# Designing a minibinder against a Bacillaceae thioredoxin family protein

Target, a thioredoxin family protein from Bacillaceae: MDKVYFYTKENCSLCDDAEAFLEMFQQDYEFEIEKRDIYTNDDWLEKYHLLIPVITIKDIELDCEHVDYGTLQRTIEDNLPIRKR

Starting binder: NHNSKEALKNLKNLKKELKKIKKLFKIAKKNEDKKEALADVTTLLDMVGENHHKIHRYIKEFPKYADEYLKEKIKYDALHKELVKEYKKLKQ

Structure prediction before any mutation:
Amino acid sequence: MDKVYFYTKENCSLCDDAEAFLEMFQQDYEFEIEKRDIYTNDDWLEKYHLLIPVITIKDIELDCEHVDYGTLQRTIEDNLPIRKR
Amino acid sequence: NHNSKEALKNLKNLKKELKKIKKLFKIAKKNEDKKEALADVTTLLDMVGENHHKIHRYIKEFPKYADEYLKEKIKYDALHKELVKEYKKLKQ
């Protein structure tokens, strides 16, 4: 199953919105969400602290400038399989 | 006009917050209690992140003022680098 990496932290409203979008798309597309709290890893903190929420889908990295419903939808549709139900 | 007043108010608030964060950072760096200093620096990192997100939003909302906001972004980026450096030092 394809993995989507989600870099986030506590008390981040943009991150909460991004997580909700991912969970909604997970109903129609087949992928697993791996949630990564940046404060649990110094390399993640240094790299992603100003960019969160950051979502990695295949080789594509979407940061806070690009994480919105339409961009996520298009990126997921183009790269992840439709869920068979 | 109303949009210009809002853009300038937001810019003033960003400058005020930067000054506040810098003052609190100086205090945190002098605190010999590493656990307390780490908590303070973490709070300051979050404040910088919040204001950095605001700057990105304000540039989109008020493109006429983008140059002024970008000048503030540069200052927040510099402060962020210093805060991350101190955070890593205090965790060791």
């Amino acid at each position: 199953m394809d993995k989507v990496y989600f870099y986030t932290k506590e008390n981040c409203s943009l991150c909460d919105d991004a997580e909700a979008f991912l969970e909604m798309f997970q109903q129609d597309y087949e992928f697993e969400i791996e949630k990564r709290d940046i404060y649990t890893n110094d390399d993640w903190l240094e790299k992603y602290h100003l960019l969160i929420p950051v979502i990695t889908i295949k080789d594509i990295e979407l940061d806070c400038e690009h994480v919105d419903y339409g961009t996520l939808q298009r990126t997921i549709e183009d790269n992840l399989p439709i869920r068979k139900r | 006009n109303h949009n210009s007043k809002e853009a300038l108010k937001n810019l003033k608030n960003l400058k005020k917050e930067l000054k506040k964060i810098k003052k609190l950072f100086k205090i945190a760096k002098k605190n010999e209690d590493k656990k307390e200093a780490l908590a303070d620096v973490t709070t300051l990192l979050d404040m910088v992140g919040e204001n950095h997100h605001k700057i990105h939003r304000y540039i989109k909302e008020f493109p006429k003022y983008a140059d002024e906001y970008l000048k503030e972004k540069i200052k927040y980026d510099a402060l962020h680098k210093e805060l991350v450096k101190e955070y890593k030092k205090l965790k060791q």

All structures and binding outcomes here came from computation, not experiment.

## Mutant 1: H53N and Y87R

With H53N and Y87R in the binder, predicted binding worsened. H53, on helix 2, had packed against target L14 and C64 and hydrogen-bonded to the backbone of target I52. Y87, on helix 3, had rested on target Y39 and L45. The mutant could not be placed reliably, so its contacts offered no explanation.

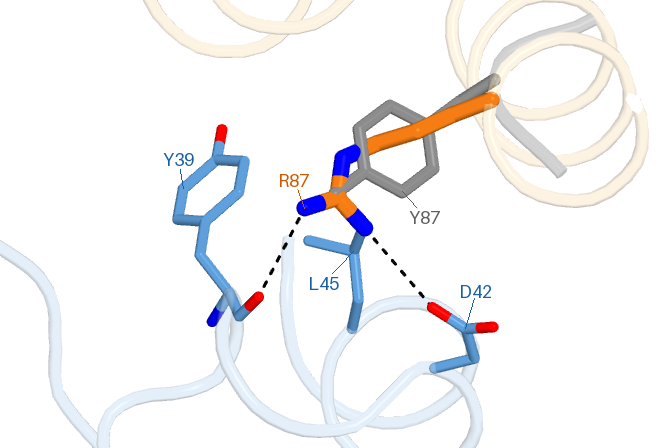
Y87R near target Y39, D42 and L45, with the old side chain in gray, the new one in orange and target residues in blue. Throughout, dashed lines are the polar contacts of just the one model drawn; the description keeps to bonds found in a majority of the models.

## Mutant 2: H52Y and D77E

After H52Y and D77E, the modelled interface was more stable. Binder position 52, on helix 2, still packed against target L50, while position 77, on helix 3, still only grazed it. Tyrosine's larger ring may have covered the leucine better, but neither change was tested alone. Both were carried forward.

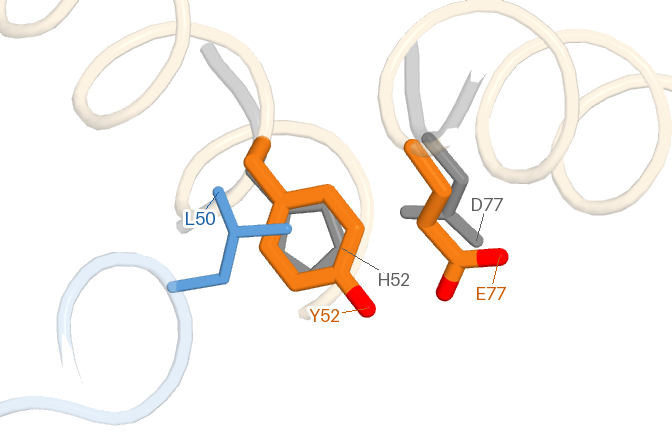
H52Y and D77E near target L50.

## Mutant 3: H56L

Compared with the best design so far, H56L was predicted to bind better. On binder helix 2, histidine had both packed against and hydrogen-bonded to target E65, whereas leucine only packed. A hydrogen bond must repay the cost of displacing water, so nonpolar contact with the glutamate's carbon stem may have been worth more. H56L was kept.

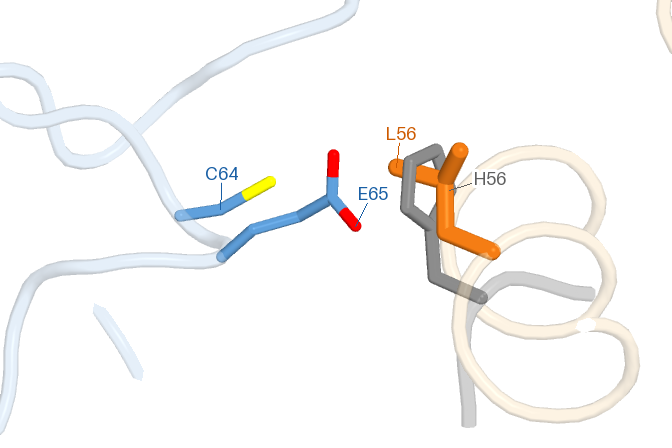
H56L near target C64 and E65.

## Mutant 4: L45N and K60R

Carrying L45N and K60R, the binder was expected to underperform the best design so far. On helix 2, N45 still touched target H49 but lost the backbone hydrogen bond that binder L45 had made to it. R60 preserved lysine's salt bridge with target E65. The polar asparagine was therefore the likelier cause, though it was not isolated.

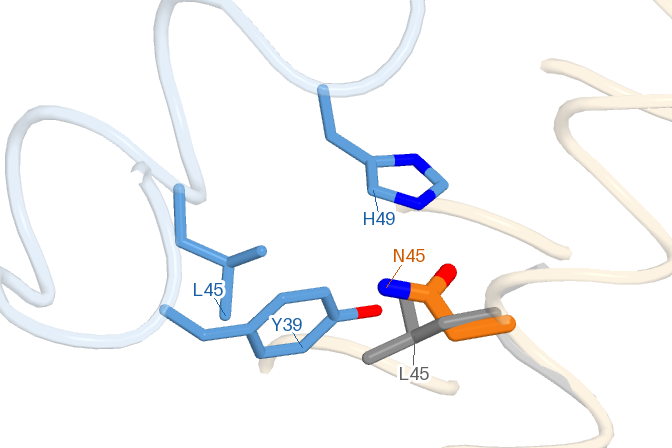
Binder L45N near target Y39, L45 and H49.

## Mutant 5: Y87R

Y87R alone was computed to be neutral for affinity. Arginine gave up tyrosine's packing on target Y39, but hydrogen-bonded to that residue's backbone, formed a salt bridge with target D42 and still packed on target L45. These gains and losses apparently balanced, and the change was not adopted here. This also cast suspicion on H53N in mutant 1, although the background differed.

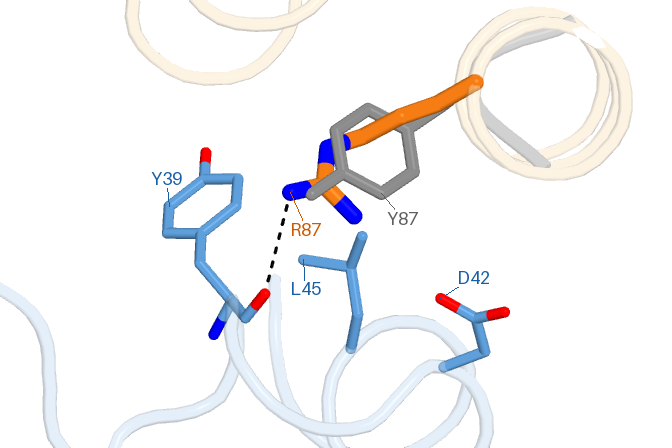
Y87R near target Y39, D42 and L45.

## Mutant 6: D46T and Y87L

Given D46T and Y87L, the binder was predicted to bind far worse. D46, on helix 2, had formed a salt bridge with target K9 and a hydrogen bond with target Y39. Uncharged threonine made neither. L87 lost target Y39 and only brushed target L45, so two parts of the interface thinned at once.

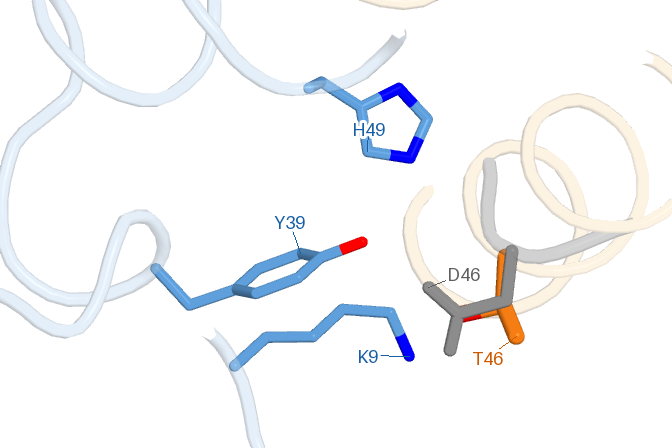
D46T near target K9, Y39 and H49.

## Mutant 7: L45P and Y52R

For L45P with Y52R, the computed verdict was much weaker binding. The replaced binder residues had packed on target H49 and L50, respectively, and no dependable arrangement emerged for the mutant. Proline may have disturbed helix 2, but the two effects could not be separated.

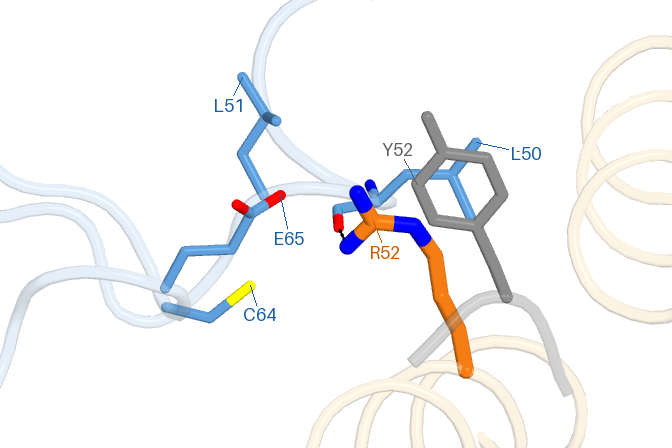
Y52R near target L50, L51, C64 and E65.

## Mutant 8: L45P

With L45P alone, the modelled interface was far less stable. Proline kept both the packing and the backbone hydrogen bond with target H49, yet binder Y87 lost contact with target Y39. Proline lacks the amide hydrogen that a helix needs, so distortion may have spread beyond the changed position.

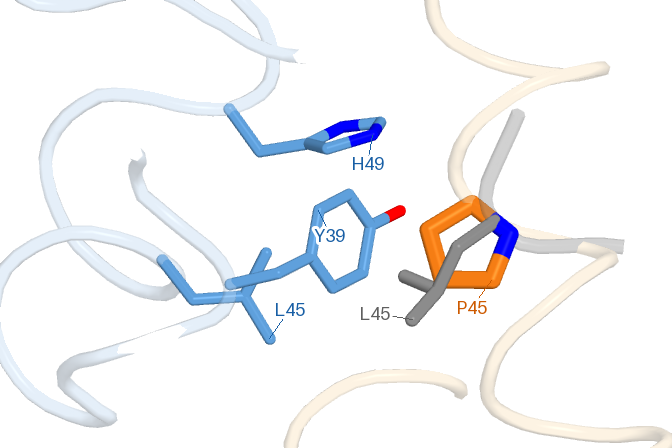
Binder L45P near target Y39, L45 and H49.

## Mutant 9: Y52H and L56H

Against the best design so far, Y52H with L56H came out worse in the prediction. The restored histidines still packed on target L50 and E65, but binder H53 lost a hydrogen bond it had acquired to the backbone of target L50. The result agreed with the earlier gains and suggested that D77E could not sustain them alone.

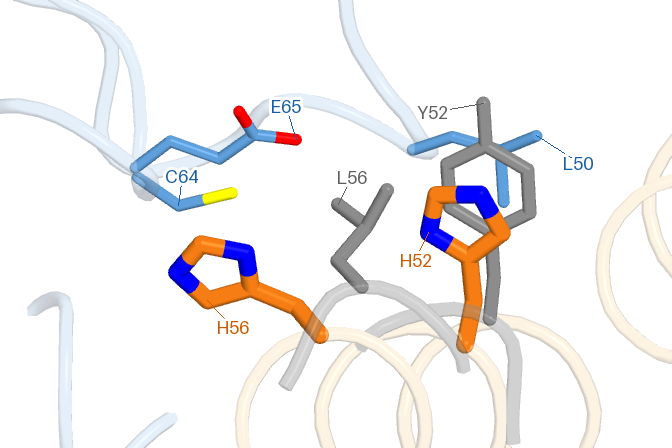
L56H and Y52H near target L50, C64 and E65.

## Mutant 10: L56R

With L56R included, the binder was expected to fall short of the best design so far. Arginine kept the packing on target E65, added a salt bridge to it and reached target C64, while binder H53 again lost its bond to the target L50 backbone. As with histidine, a polar partner for E65 seemed less useful than leucine, perhaps because the glutamate was already well served by water and binder K60.

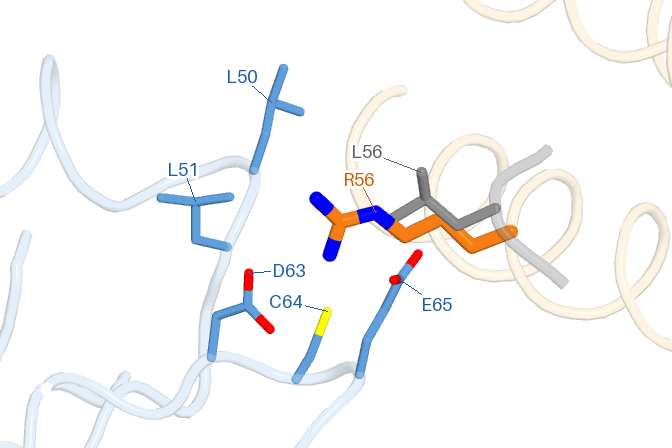
L56R near target L50, L51, D63, C64 and E65.

## Mutant 11: H53S and L56M

Together, H53S and L56M sharply reduced predicted affinity. Serine, probably too short, kept none of binder H53's contacts with target L14, L50, I52 and C64. Flexible methionine made only slight contact with target E65. Either loss could have contributed.

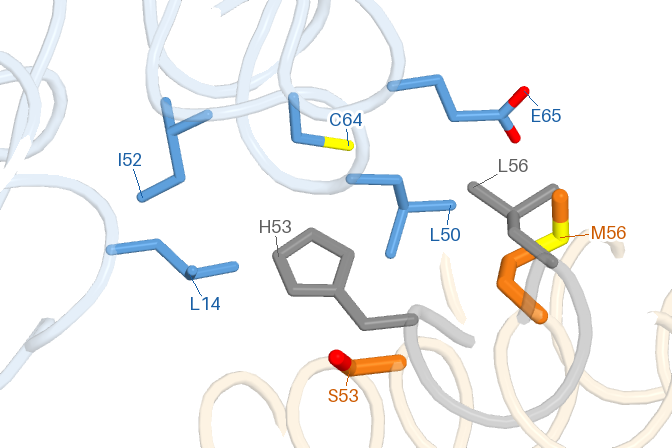
H53S and L56M near target L14, L50, I52, C64 and E65.

## Mutant 12: D46P

Once given D46P, the binder was modelled as binding far worse. Its salt bridge to target K9 and hydrogen bond to target Y39 vanished, and binder T42 and Y87 also stopped packing on Y39. Proline probably both removed a polar anchor and deformed helix 2.

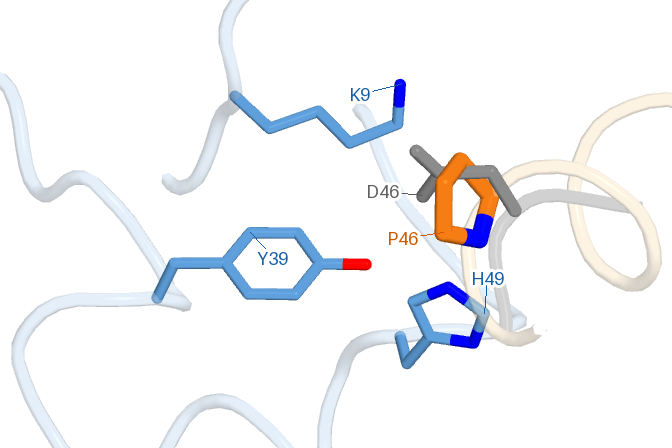
D46P near target K9, Y39 and H49.

## Mutant 13: E77L and Y87D

With E77L and Y87D, predicted binding worsened greatly. Binder position 77 remained only marginally in touch with target L50. D87 kept target L45 but lost Y39 and put a negative charge beside target D42, a likely source of repulsion. Binder L45 and K91 gained contacts with target Y39, while binder H53 lost its bond to the target I52 backbone.

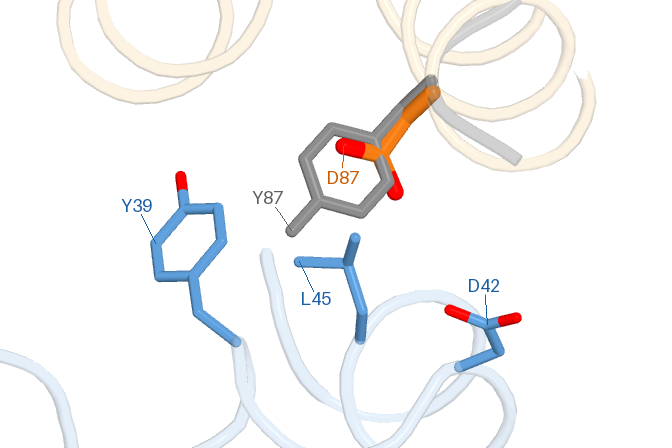
Y87D near target Y39, D42 and L45.

## Mutant 14: E77L and Y87E

After E77L and Y87E, the interface was computed to be much less stable. The mutant's placement was too uncertain to read contacts from. Repulsion from target D42 was again plausible, but both mutants with an acid at binder position 87 also carried E77L.

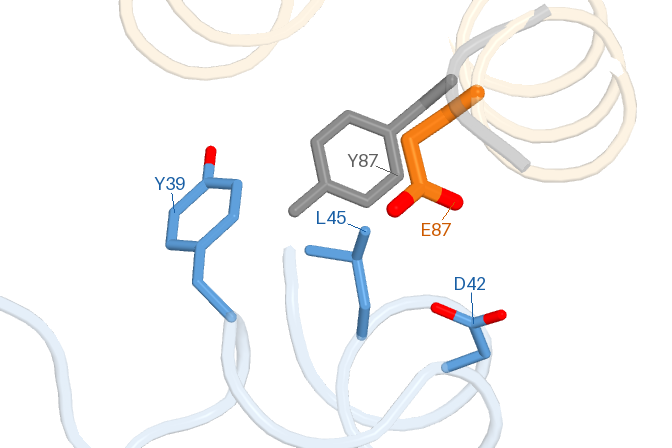
Y87E near target Y39, D42 and L45.

## Mutant 15: Y87I

Relative to the best design so far, Y87I was predicted to be far worse. Isoleucine packed on target L45 but no longer on target Y39. Binder L45 picked up contacts with both, evidently without compensating. Since tyrosine and arginine each reached Y39, position 87 seemed to need reach more than hydrophobicity alone.

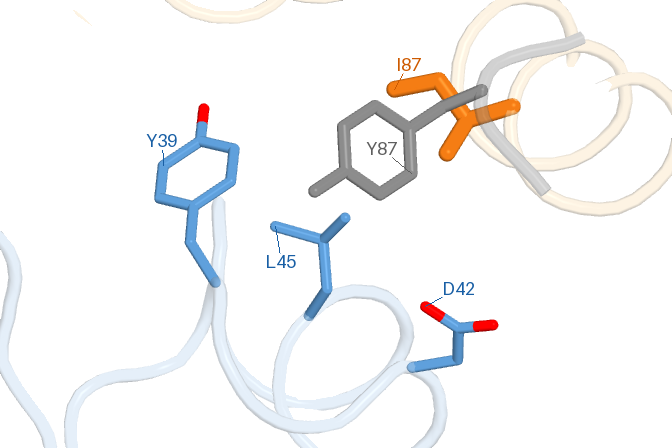
Y87I near target Y39, D42 and L45.

## Mutant 16: H53Q and H80K

Carrying H53Q and H80K, the binder was expected to track the best design so far closely. Q53 retained only the hydrogen bond to the target I52 backbone. On helix 3, K80 packed on target H49 and L50 as histidine had, but exchanged a hydrogen bond to H49 for one to the target E46 backbone. Both changes may have been neutral, or they may have offset each other. Neither was adopted here.

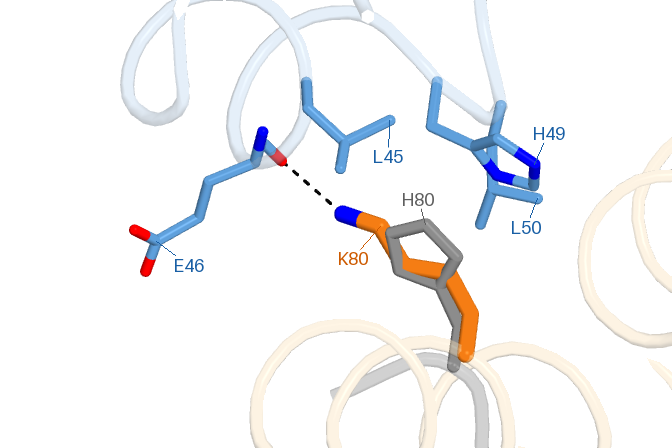
H80K near target L45, E46, H49 and L50.

## Mutant 17: D46A

D46A lowered predicted affinity. Alanine only skimmed target Y39 and H49, losing aspartate's bonds to target K9 and Y39. Because alanine suits helices well, this pointed to the carboxylate itself as valuable. The larger loss with proline fitted an added backbone penalty.

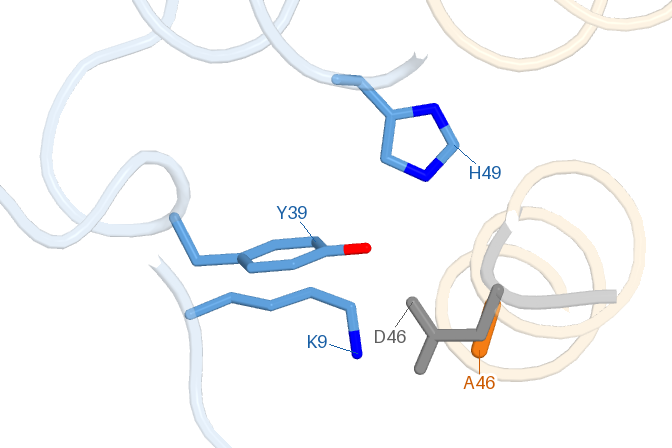
D46A near target K9, Y39 and H49.

## Mutant 18: H80K and Y87R

Given H80K and Y87R, the binder was predicted to bind better. K80 again traded its bond to target H49 for one to the target E46 backbone, and R87 engaged target Y39, D42 and L45 as in mutant 5. Binder E77 now packed on target L50 and binder K91 on target D42, although binder H53 lost its bond to the L50 backbone.

Two long, positive side chains plausibly suited this acidic stretch of the target. Y87R alone had been neutral and H80K was never tested alone, so the gain belonged to the pair. Both were kept.

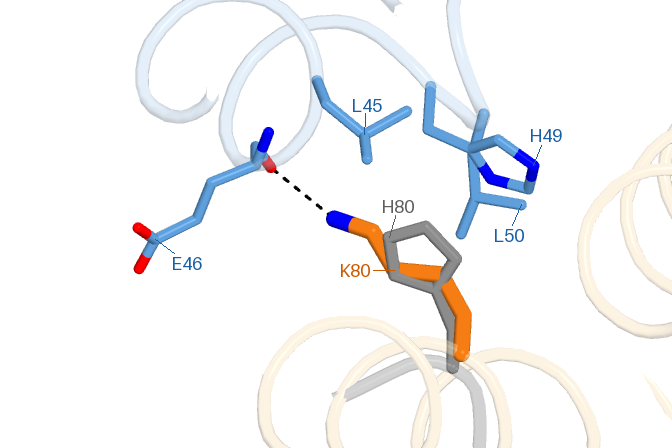
H80K near target L45, E46, H49 and L50.

## Mutant 19: L45R and L56H

With L45R and L56H, the computed verdict was far weaker binding. Binder L45 had packed on target Y39 and H49, and L56 on target E65. No trustworthy complex emerged, so any explanation was tentative, but histidine had already trailed leucine at 56 and arginine may have crowded the site at 45.

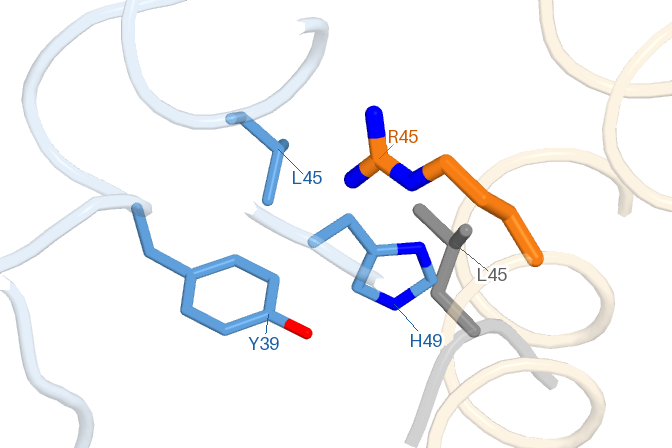
Binder L45R near target Y39, L45 and H49.

## The final design

Mutant 18 was the best overall, combining H52Y, H56L, D77E, H80K and Y87R. It had a confidently modelled interface and was predicted to bind far better than the starting design.

Final sequence: NHNSKEALKNLKNLKKELKKIKKLFKIAKKNEDKKEALADVTTLLDMVGENYHKILRYIKEFPKYADEYLKEKIKYEALKKELVKERKKLKQ

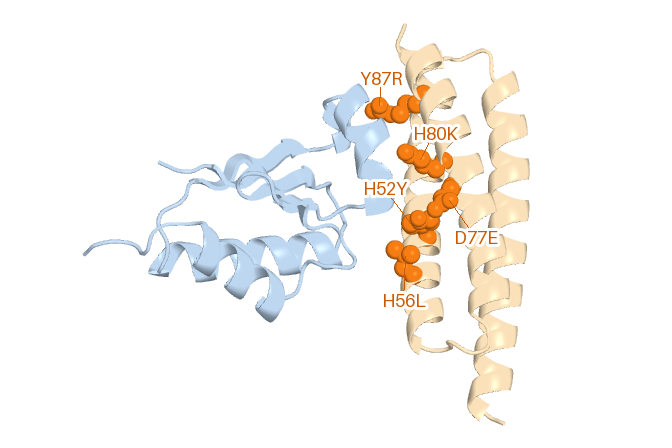
The whole final complex, with the target in pale blue, the binder in pale orange and side chains that differ from the start as orange spheres.

## What this target wants from a binder

On binder helix 2, the predictions favored aspartate at 46 to engage target K9 and Y39, leucine at 45 against target Y39 and H49, and leucine at 56 against target E65. Tyrosine at 52 covered target L50, though it was favored only in combination. Position 53 seemed to need a hydrogen bond to the target I52 backbone, supplied by histidine or, alongside H80K, glutamine.

On helix 3, the predictions favored lysine at 80 together with arginine at 87, reaching the backbones of target E46 and Y39 and the charge of target D42. Binder E77, V84 and K91 added supporting contacts, though none was tested alone.

The predictions argued most clearly against proline at binder positions 45 and 46, removing the carboxylate at 46, histidine or arginine at 56, and isoleucine at 87. Paired changes also cautioned against polar residues at 45, short ones at 53, and leucine or an acid at 87.